# Designing an antibody Fv against ribonuclease VapC

The target is ribonuclease VapC from Actinomycetota: MILDASVGVEIAVGSEAGRRALKRLSDNVFVPELFYAEVPSILRRLVALKKLSVKQADAAHECISGLAFTALPVHHLQSEIWRLSTMVSAYDAHYVVLARETDMVLLTCDRRLATHRRLGISCELIDN

The starting Fv, numbered sequentially along each chain: VH: DVQLQESGPSLVKPSQTLSLTCSVTGDSINNFFWSWIRKFPGNRLEYMGYVIFDNIKGYNPSLKSRISITRDTSKNQYYLDLNSVTTEDTATYYCANTSKEYWGQGTLVTVSA VL: DIVLTQSPATLSVTPGNSVSLSCRASQSIGYNVHWYQQKSHESPRLLIKANGILESGIPSRFSGSGSGTDFTLSINSVETEDFGMYFCQQNRSGLQTFGGGTKLEIK

Predicted starting complex, target first:
Amino acid sequence: MILDASVGVEIAVGSEAGRRALKRLSDNVFVPELFYAEVPSILRRLVALKKLSVKQADAAHECISGLAFTALPVHHLQSEIWRLSTMVSAYDAHYVVLARETDMVLLTCDRRLATHRRLGISCELIDN
Amino acid sequence: DVQLQESGPSLVKPSQTLSLTCSVTGDSINNFFWSWIRKFPGNRLEYMGYVIFDNIKGYNPSLKSRISITRDTSKNQYYLDLNSVTTEDTATYYCANTSKEYWGQGTLVTVSA
Amino acid sequence: DIVLTQSPATLSVTPGNSVSLSCRASQSIGYNVHWYQQKSHESPRLLIKANGILESGIPSRFSGSGSGTDFTLSINSVETEDFGMYFCQQNRSGLQTFGGGTKLEIK
Repeated sequence: MILDASVGVEIAVGSEAGRRALKRLSDNVFVPELFYAEVPSILRRLVALKKLSVKQADAAHECISGLAFTALPVHHLQSEIWRLSTMVSAYDAHYVVLARETDMVLLTCDRRLATHRRLGISCELIDN
Repeated sequence: DVQLQESGPSLVKPSQTLSLTCSVTGDSINNFFWSWIRKFPGNRLEYMGYVIFDNIKGYNPSLKSRISITRDTSKNQYYLDLNSVTTEDTATYYCANTSKEYWGQGTLVTVSA
Repeated sequence: DIVLTQSPATLSVTPGNSVSLSCRASQSIGYNVHWYQQKSHESPRLLIKANGILESGIPSRFSGSGSGTDFTLSINSVETEDFGMYFCQQNRSGLQTFGGGTKLEIK
């Protein structure tokens, strides 16, 4: 399956949504390389917003870094990512093109992404 | 304009290794999800496994101890090795990339003494 | 381990009538169901992707519906060219599974 950064953050912080997501993971979990930039960026923003302590963010980063996800390059799909960026954010387009190329399910907390029927992908929603 | 073609023996004896080649023309195997799928005489389809990118692989658990899928990007080919075959491995074998809707013609392999 | 169960195993239909083929998943798979047709001596052909996206060149008489665990392929006004095997398939994790198939027979 393909894992969205939003789900990665929930797993990393150990939220109820993250625990539900862990139960739904397949044996092989794929992410675009961007995942490893997005998750730390979100964790640092949560610290800046005082929704996490520095210690909580450090522990969350260690948690997600210790999980055996397989990173897949998508740079050869940049034209497709660019076209998709008119419908979803350019960040989300990295996940969408990977789901298109593999036909795997994208696991996301983003309801707008999960209900977007014109993307040609399958999504599963994790409510948070 | 993309073609996948299976090649290999049509008859294999029990306990031997079944080896098949998929030759791909019109597209590169380097960046895509490449699979082996087989159809039994009763019309049941079984997904056998995949290889992607830098030889990232996944195998059907029922075949895990017997199956190997490999590739050679310089020849634009990928391969199936199925060890210790029995008569239950008699099937039509397809190479495929299902997300791109690429399928080979299929090759019937019979396992009999 | 996701198991797809298709029913019925065989359908006999007079051309011009409509049919529905069922696929049930052993666990929720969202809308990650693909529908394939396989005629004798041919490789499988994708009809419907992600339980609703009709593939290019597939007639509009084919449609998919359902989500979660229960999925349906509908064929309105069956034509003689439509007979053959129909499979549902899922690819949640990269290790795909197929249903047991439904044979559509034309009288």

All structures and changes in binding described here come from prediction, not from measurement.

1. The first variant changes T to E at VH position 98 and N to D at VL position 32. T98 grazes target D103, while N32 packs on target V105 and S122 and hydrogen-bonds to the latter. The variant ranks far worse, and the starting design remains the reference. The model cannot place it reliably. Both substitutions add negative charge near an acidic surface, so repulsion is a plausible cause.

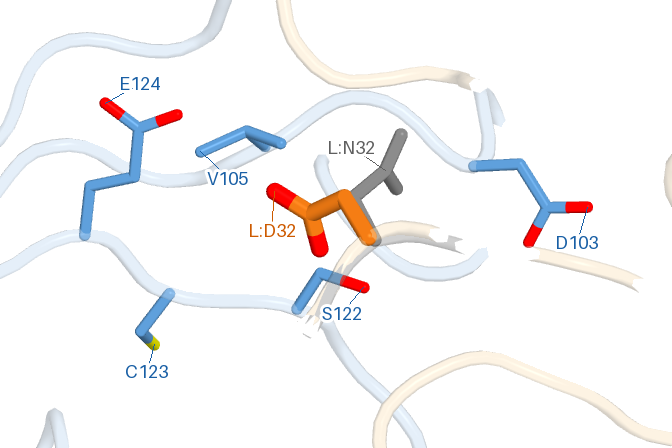
VL N to D at position 32, overlaid on the reference pose near target D103, V105, S122 and E124, with the old side chain gray, the new one orange and target residues blue. Only one of the repeated predictions is pictured each time, with dashes for its possible hydrogen bonds; the text goes by what most predictions agree on, which may be fewer bonds.

2. Next come F to L at VH position 33 and R to Y at VL position 92. F33 rests on target T102 and M104. R92 contacts target M1 and V105, forms a salt bridge with E124 and bonds to the backbone of R24, close to its positive charge. By the model, this variant is more likely to bind, and it becomes the reference. L33 keeps T102, while Y92 hydrogen-bonds to E124 and R24. Relief of charge repulsion may help, though the two substitutions cannot be separated.

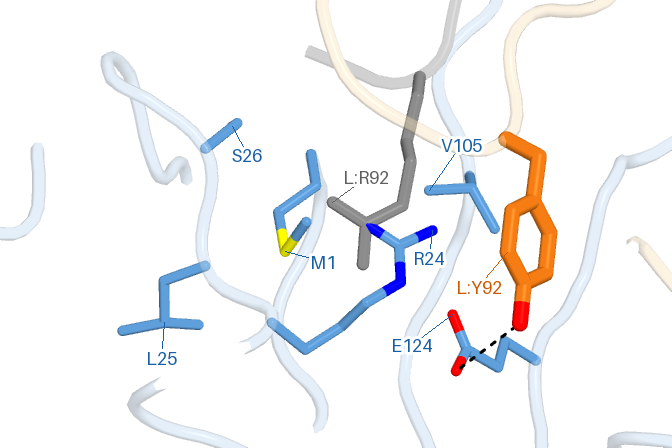
VL R to Y at position 92, with target R24, V105 and E124.

3. This variant has T to N at VH position 98 and G to L at VL position 52. T98 now hydrogen-bonds to target D103, and G52 brushes target R117. It ranks far worse and is dropped. No dependable pose emerges. Asparagine may miss threonine's bond, or leucine may not fit where glycine did.

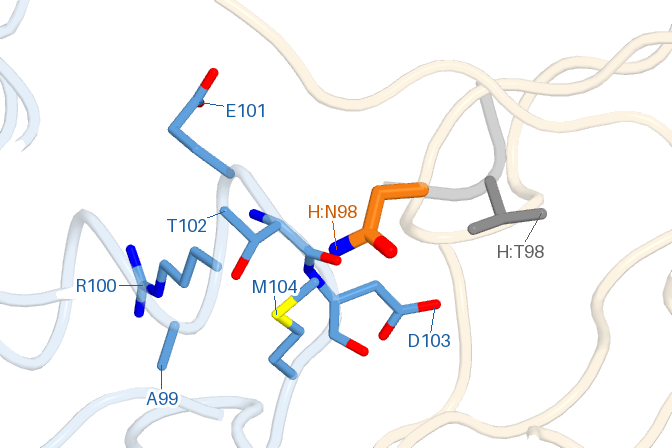
VH T to N at position 98, overlaid on the reference pose near target E101, T102 and D103.

4. The substitutions are S to F at VH position 99 and Y to F at VL position 92. S99 sits against target E101 and bonds to its backbone; Y92 bonds to target R24 and E124. The model finds this variant far less likely to bind, so the reference stands. Its placement is uncertain. A ring may crowd the space serine occupies, and F92 lacks tyrosine's hydrogen-bonding hydroxyl.

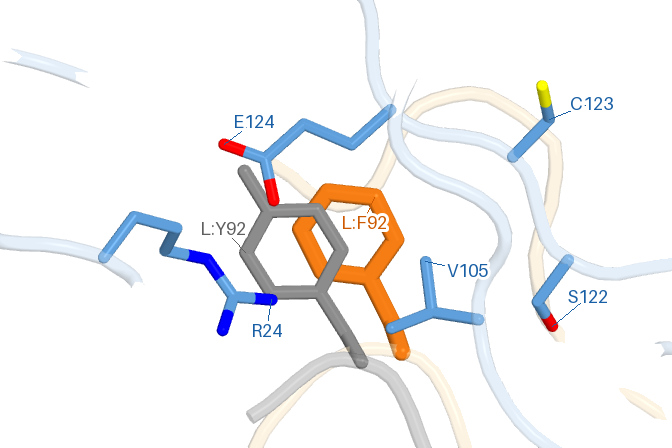
VL Y to F at position 92, with target R24, V105 and E124.

5. In VL, Y goes to H at position 31 and N to D at position 32. Y31 packs on target R117, while N32 touches target S122 and bonds to the backbone of C123. The pair ranks worse and is not kept. H31 has no lasting contact, and D32 bonds to S122 but lies near the like charge of target E124. Lost packing and repulsion could both contribute.

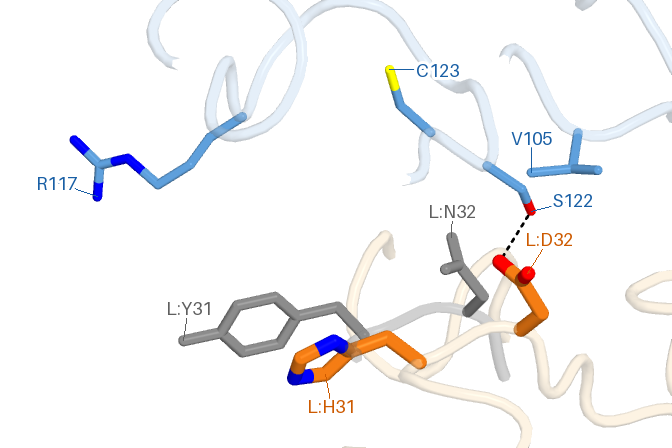
VL Y to H at position 31 and N to D at position 32, with target R117, S122 and C123.

6. Now take N to Y at VH position 31 and A to S at VL position 50. N31 hardly reaches target H76, and the backbone of A50 bonds to target R117. The result ranks better and is the new reference. Y31 packs on target P73 and H76, and S50 bonds to the backbone of target I121. Either gain may offset the loss of a salt bridge between VH K100 and target E101.

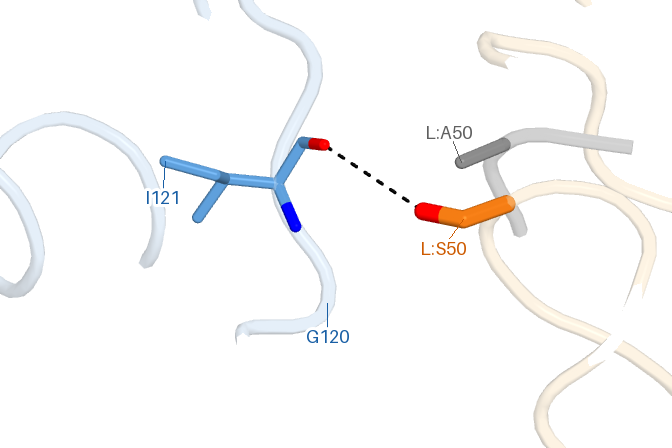
VL A to S at position 50, with target G120 and I121.

7. This variant combines K to T at VH position 57 with G to D at VL position 94. K57 bonds through its backbone to target N28, and G94 has no regular partner. Binding is more likely, by the model, and both substitutions are carried forward. T57 preserves the backbone bond. D94 hydrogen-bonds to target S26 and the backbones of M1 and N28, suggesting that an acid suits this polar patch, although other contacts shift too.

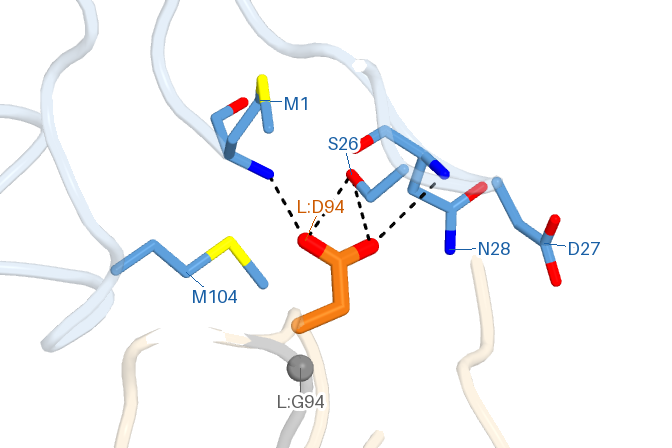
VL G to D at position 94, with target M1, S26 and N28.

8. In VH, F becomes L at position 32 and S becomes Y at position 99. F32 packs on target H76, L77 and E101; S99 still bonds to the E101 backbone. The variant ranks far worse, leaving the reference unchanged. L32 only skims E101, and Y99 lies against target R100 and E101 without the bond. As in variant 4, a ring at position 99 may be too bulky, but the lost packing at position 32 could also matter.

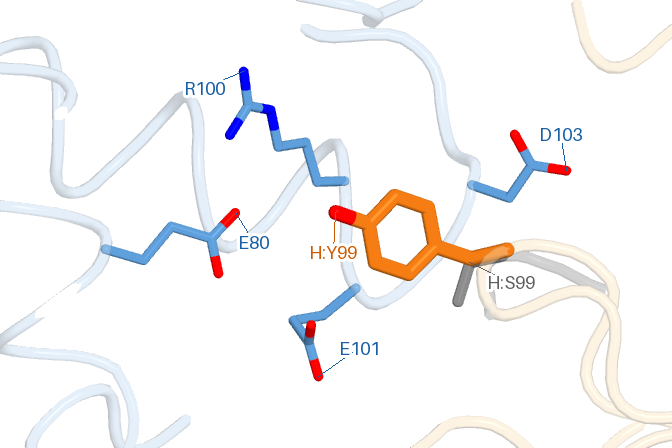
VH S to Y at position 99, with target R100, E101 and D103.

9. A single substitution follows, N to F at VL position 32, where asparagine by now makes only glancing contact with target V105, S122 and C123. The model rates this variant more likely to bind, making it the reference. F32 packs on all of these and on target E124. The gain belongs to this substitution, probably because a neutral ring covers the strand surface without the repulsion an aspartate would bring.

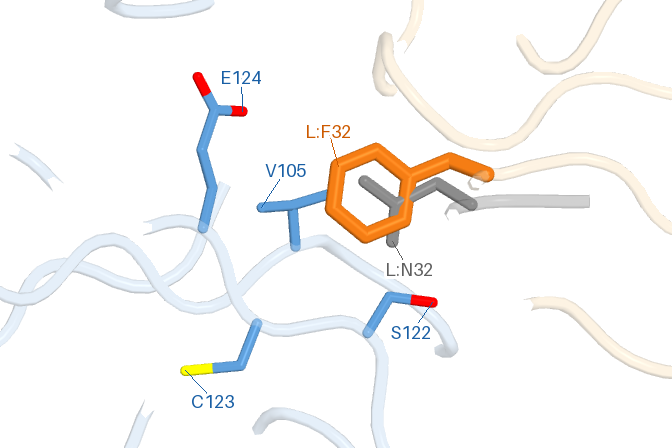
VL N to F at position 32, with target V105, S122, C123 and E124.

10. The only change here is F to T at VH position 53, whose ring rests on target P73. It ranks worse, and phenylalanine stays. T53 makes no sustained contact, and new packing by VH F32 on target L72, P73 and L98 does not compensate. Aromatic rings stack well on proline, which threonine is probably too short to reach.

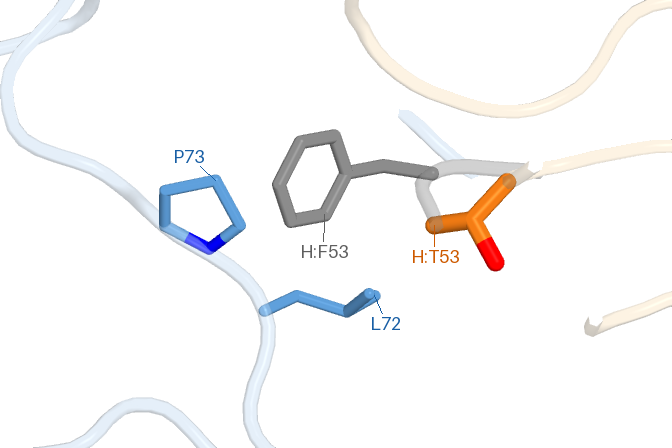
VH F to T at position 53, with target L72 and P73.

11. VH takes F to G at position 32 and S to A at position 99. F32 touches target H76 and E101, and S99 bonds to the E101 backbone. This pair ranks better and replaces the reference. G32 scarcely meets E101, while A99 packs on target T102 and D103. The contacts do not fully explain the gain. Still, the F32 ring and the serine bond are dispensable together, which points toward bulk at position 99 as the trouble in variant 8.

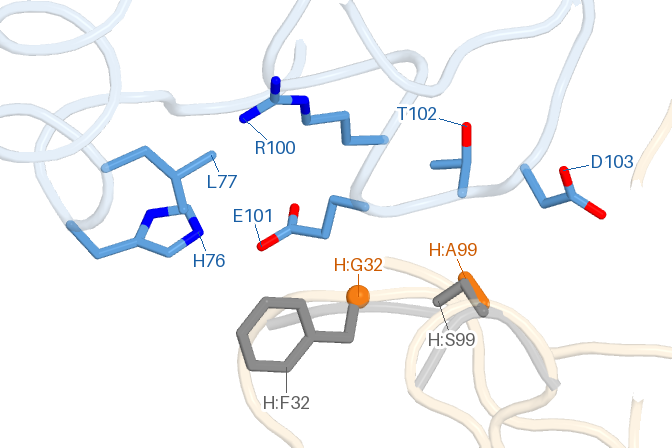
VH F to G at position 32 and S to A at position 99, with target H76, E101, T102 and D103.

12. Consider Y to I at VH position 31 and L to A at VH position 33. Y31 covers target P73 and H76, and L33 covers target T102 and M104. By the model, the variant is far less likely to bind; it is set aside. I31 leaves P73 for target H76, L77 and E101, and A33 has only a backbone bond to E101. The new contacts apparently cannot replace the lost packing.

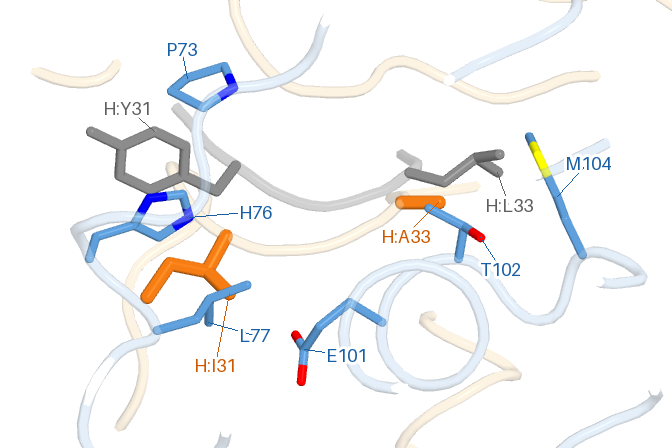
VH Y to I at position 31 and L to A at position 33, with target P73, H76, T102 and M104.

13. The substitutions are F to S at VH position 53 and Y to V at VL position 92. F53 lies on target P73, and Y92 both packs on and bonds to target R24. The ranking is far worse, and the reference holds. The model settles on no trustworthy pose. Losing F53 was already costly in variant 10, and valine's shorter, nonpolar side chain may add to the damage.

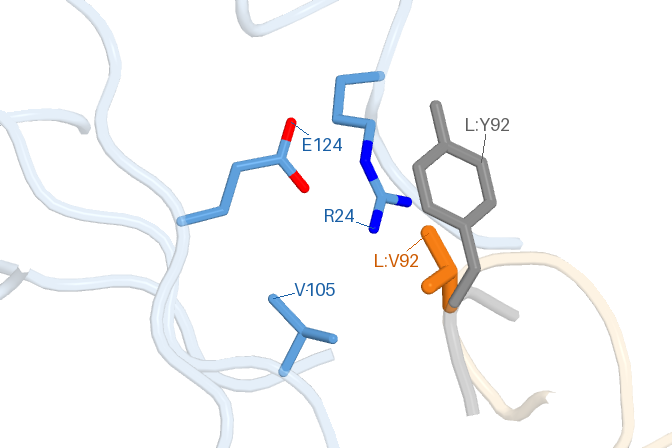
VL Y to V at position 92, overlaid on the reference pose near target R24, V105 and E124.

14. This variant pairs I to F at VH position 52 with D to F at VL position 94. I52 packs on target F30 and L72; D94 bonds to target M1 and S26 and touches M104. It ranks far worse and is discarded. F52 keeps its contacts and adds target T102, but F94 merely rests on target N28, and VH T57 loses its bond to that residue. The lost hydrogen bonds may be responsible, or crowding by either ring.

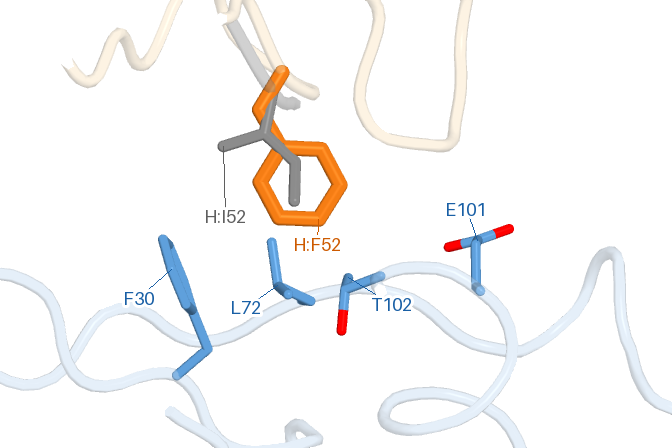
VH I to F at position 52, with target F30, L72 and T102.

The best design is variant 11, which ranks far better than the start and has a confidently predicted interface: VH: DVQLQESGPSLVKPSQTLSLTCSVTGDSINYGLWSWIRKFPGNRLEYMGYVIFDNITGYNPSLKSRISITRDTSKNQYYLDLNSVTTEDTATYYCANTAKEYWGQGTLVTVSA VL: DIVLTQSPATLSVTPGNSVSLSCRASQSIGYFVHWYQQKSHESPRLLIKSNGILESGIPSRFSGSGSGTDFTLSINSVETEDFGMYFCQQNYSDLQTFGGGTKLEIK

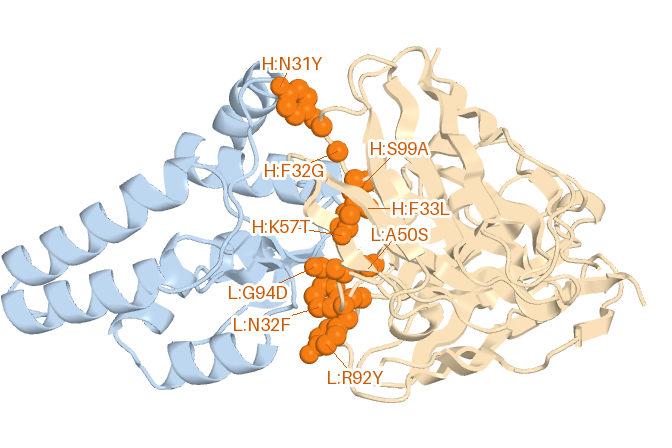
The final complex, with the target pale blue, the Fv pale orange and side chains that differ from the start as orange spheres.

Against this target, the predictions favor nonpolar packing combined with well-placed hydrogen bonds. The clearest evidence, from single substitutions, supports aromatic rings at VH 53, on target P73, and at VL 32, on target V105 and S122 to E124.

The other preferences rest on paired changes. In VH, they are tyrosine at 31 for target P73 and H76, leucine at 33 for T102 and M104, isoleucine at 52 for F30 and L72, and a small residue at 99 beside T102 and D103. In VL, they are tyrosine at 92 for target R24 and aspartate at 94 for M1 and S26. The model also has VL H34, N91 and Q96 hydrogen-bonding to target D103, though these were never varied.

The predictions argue against acids at VH 98 and VL 32, near target D103 and E124, against rings at VH 99, and against trimming the side chains that cover target P73 and M104.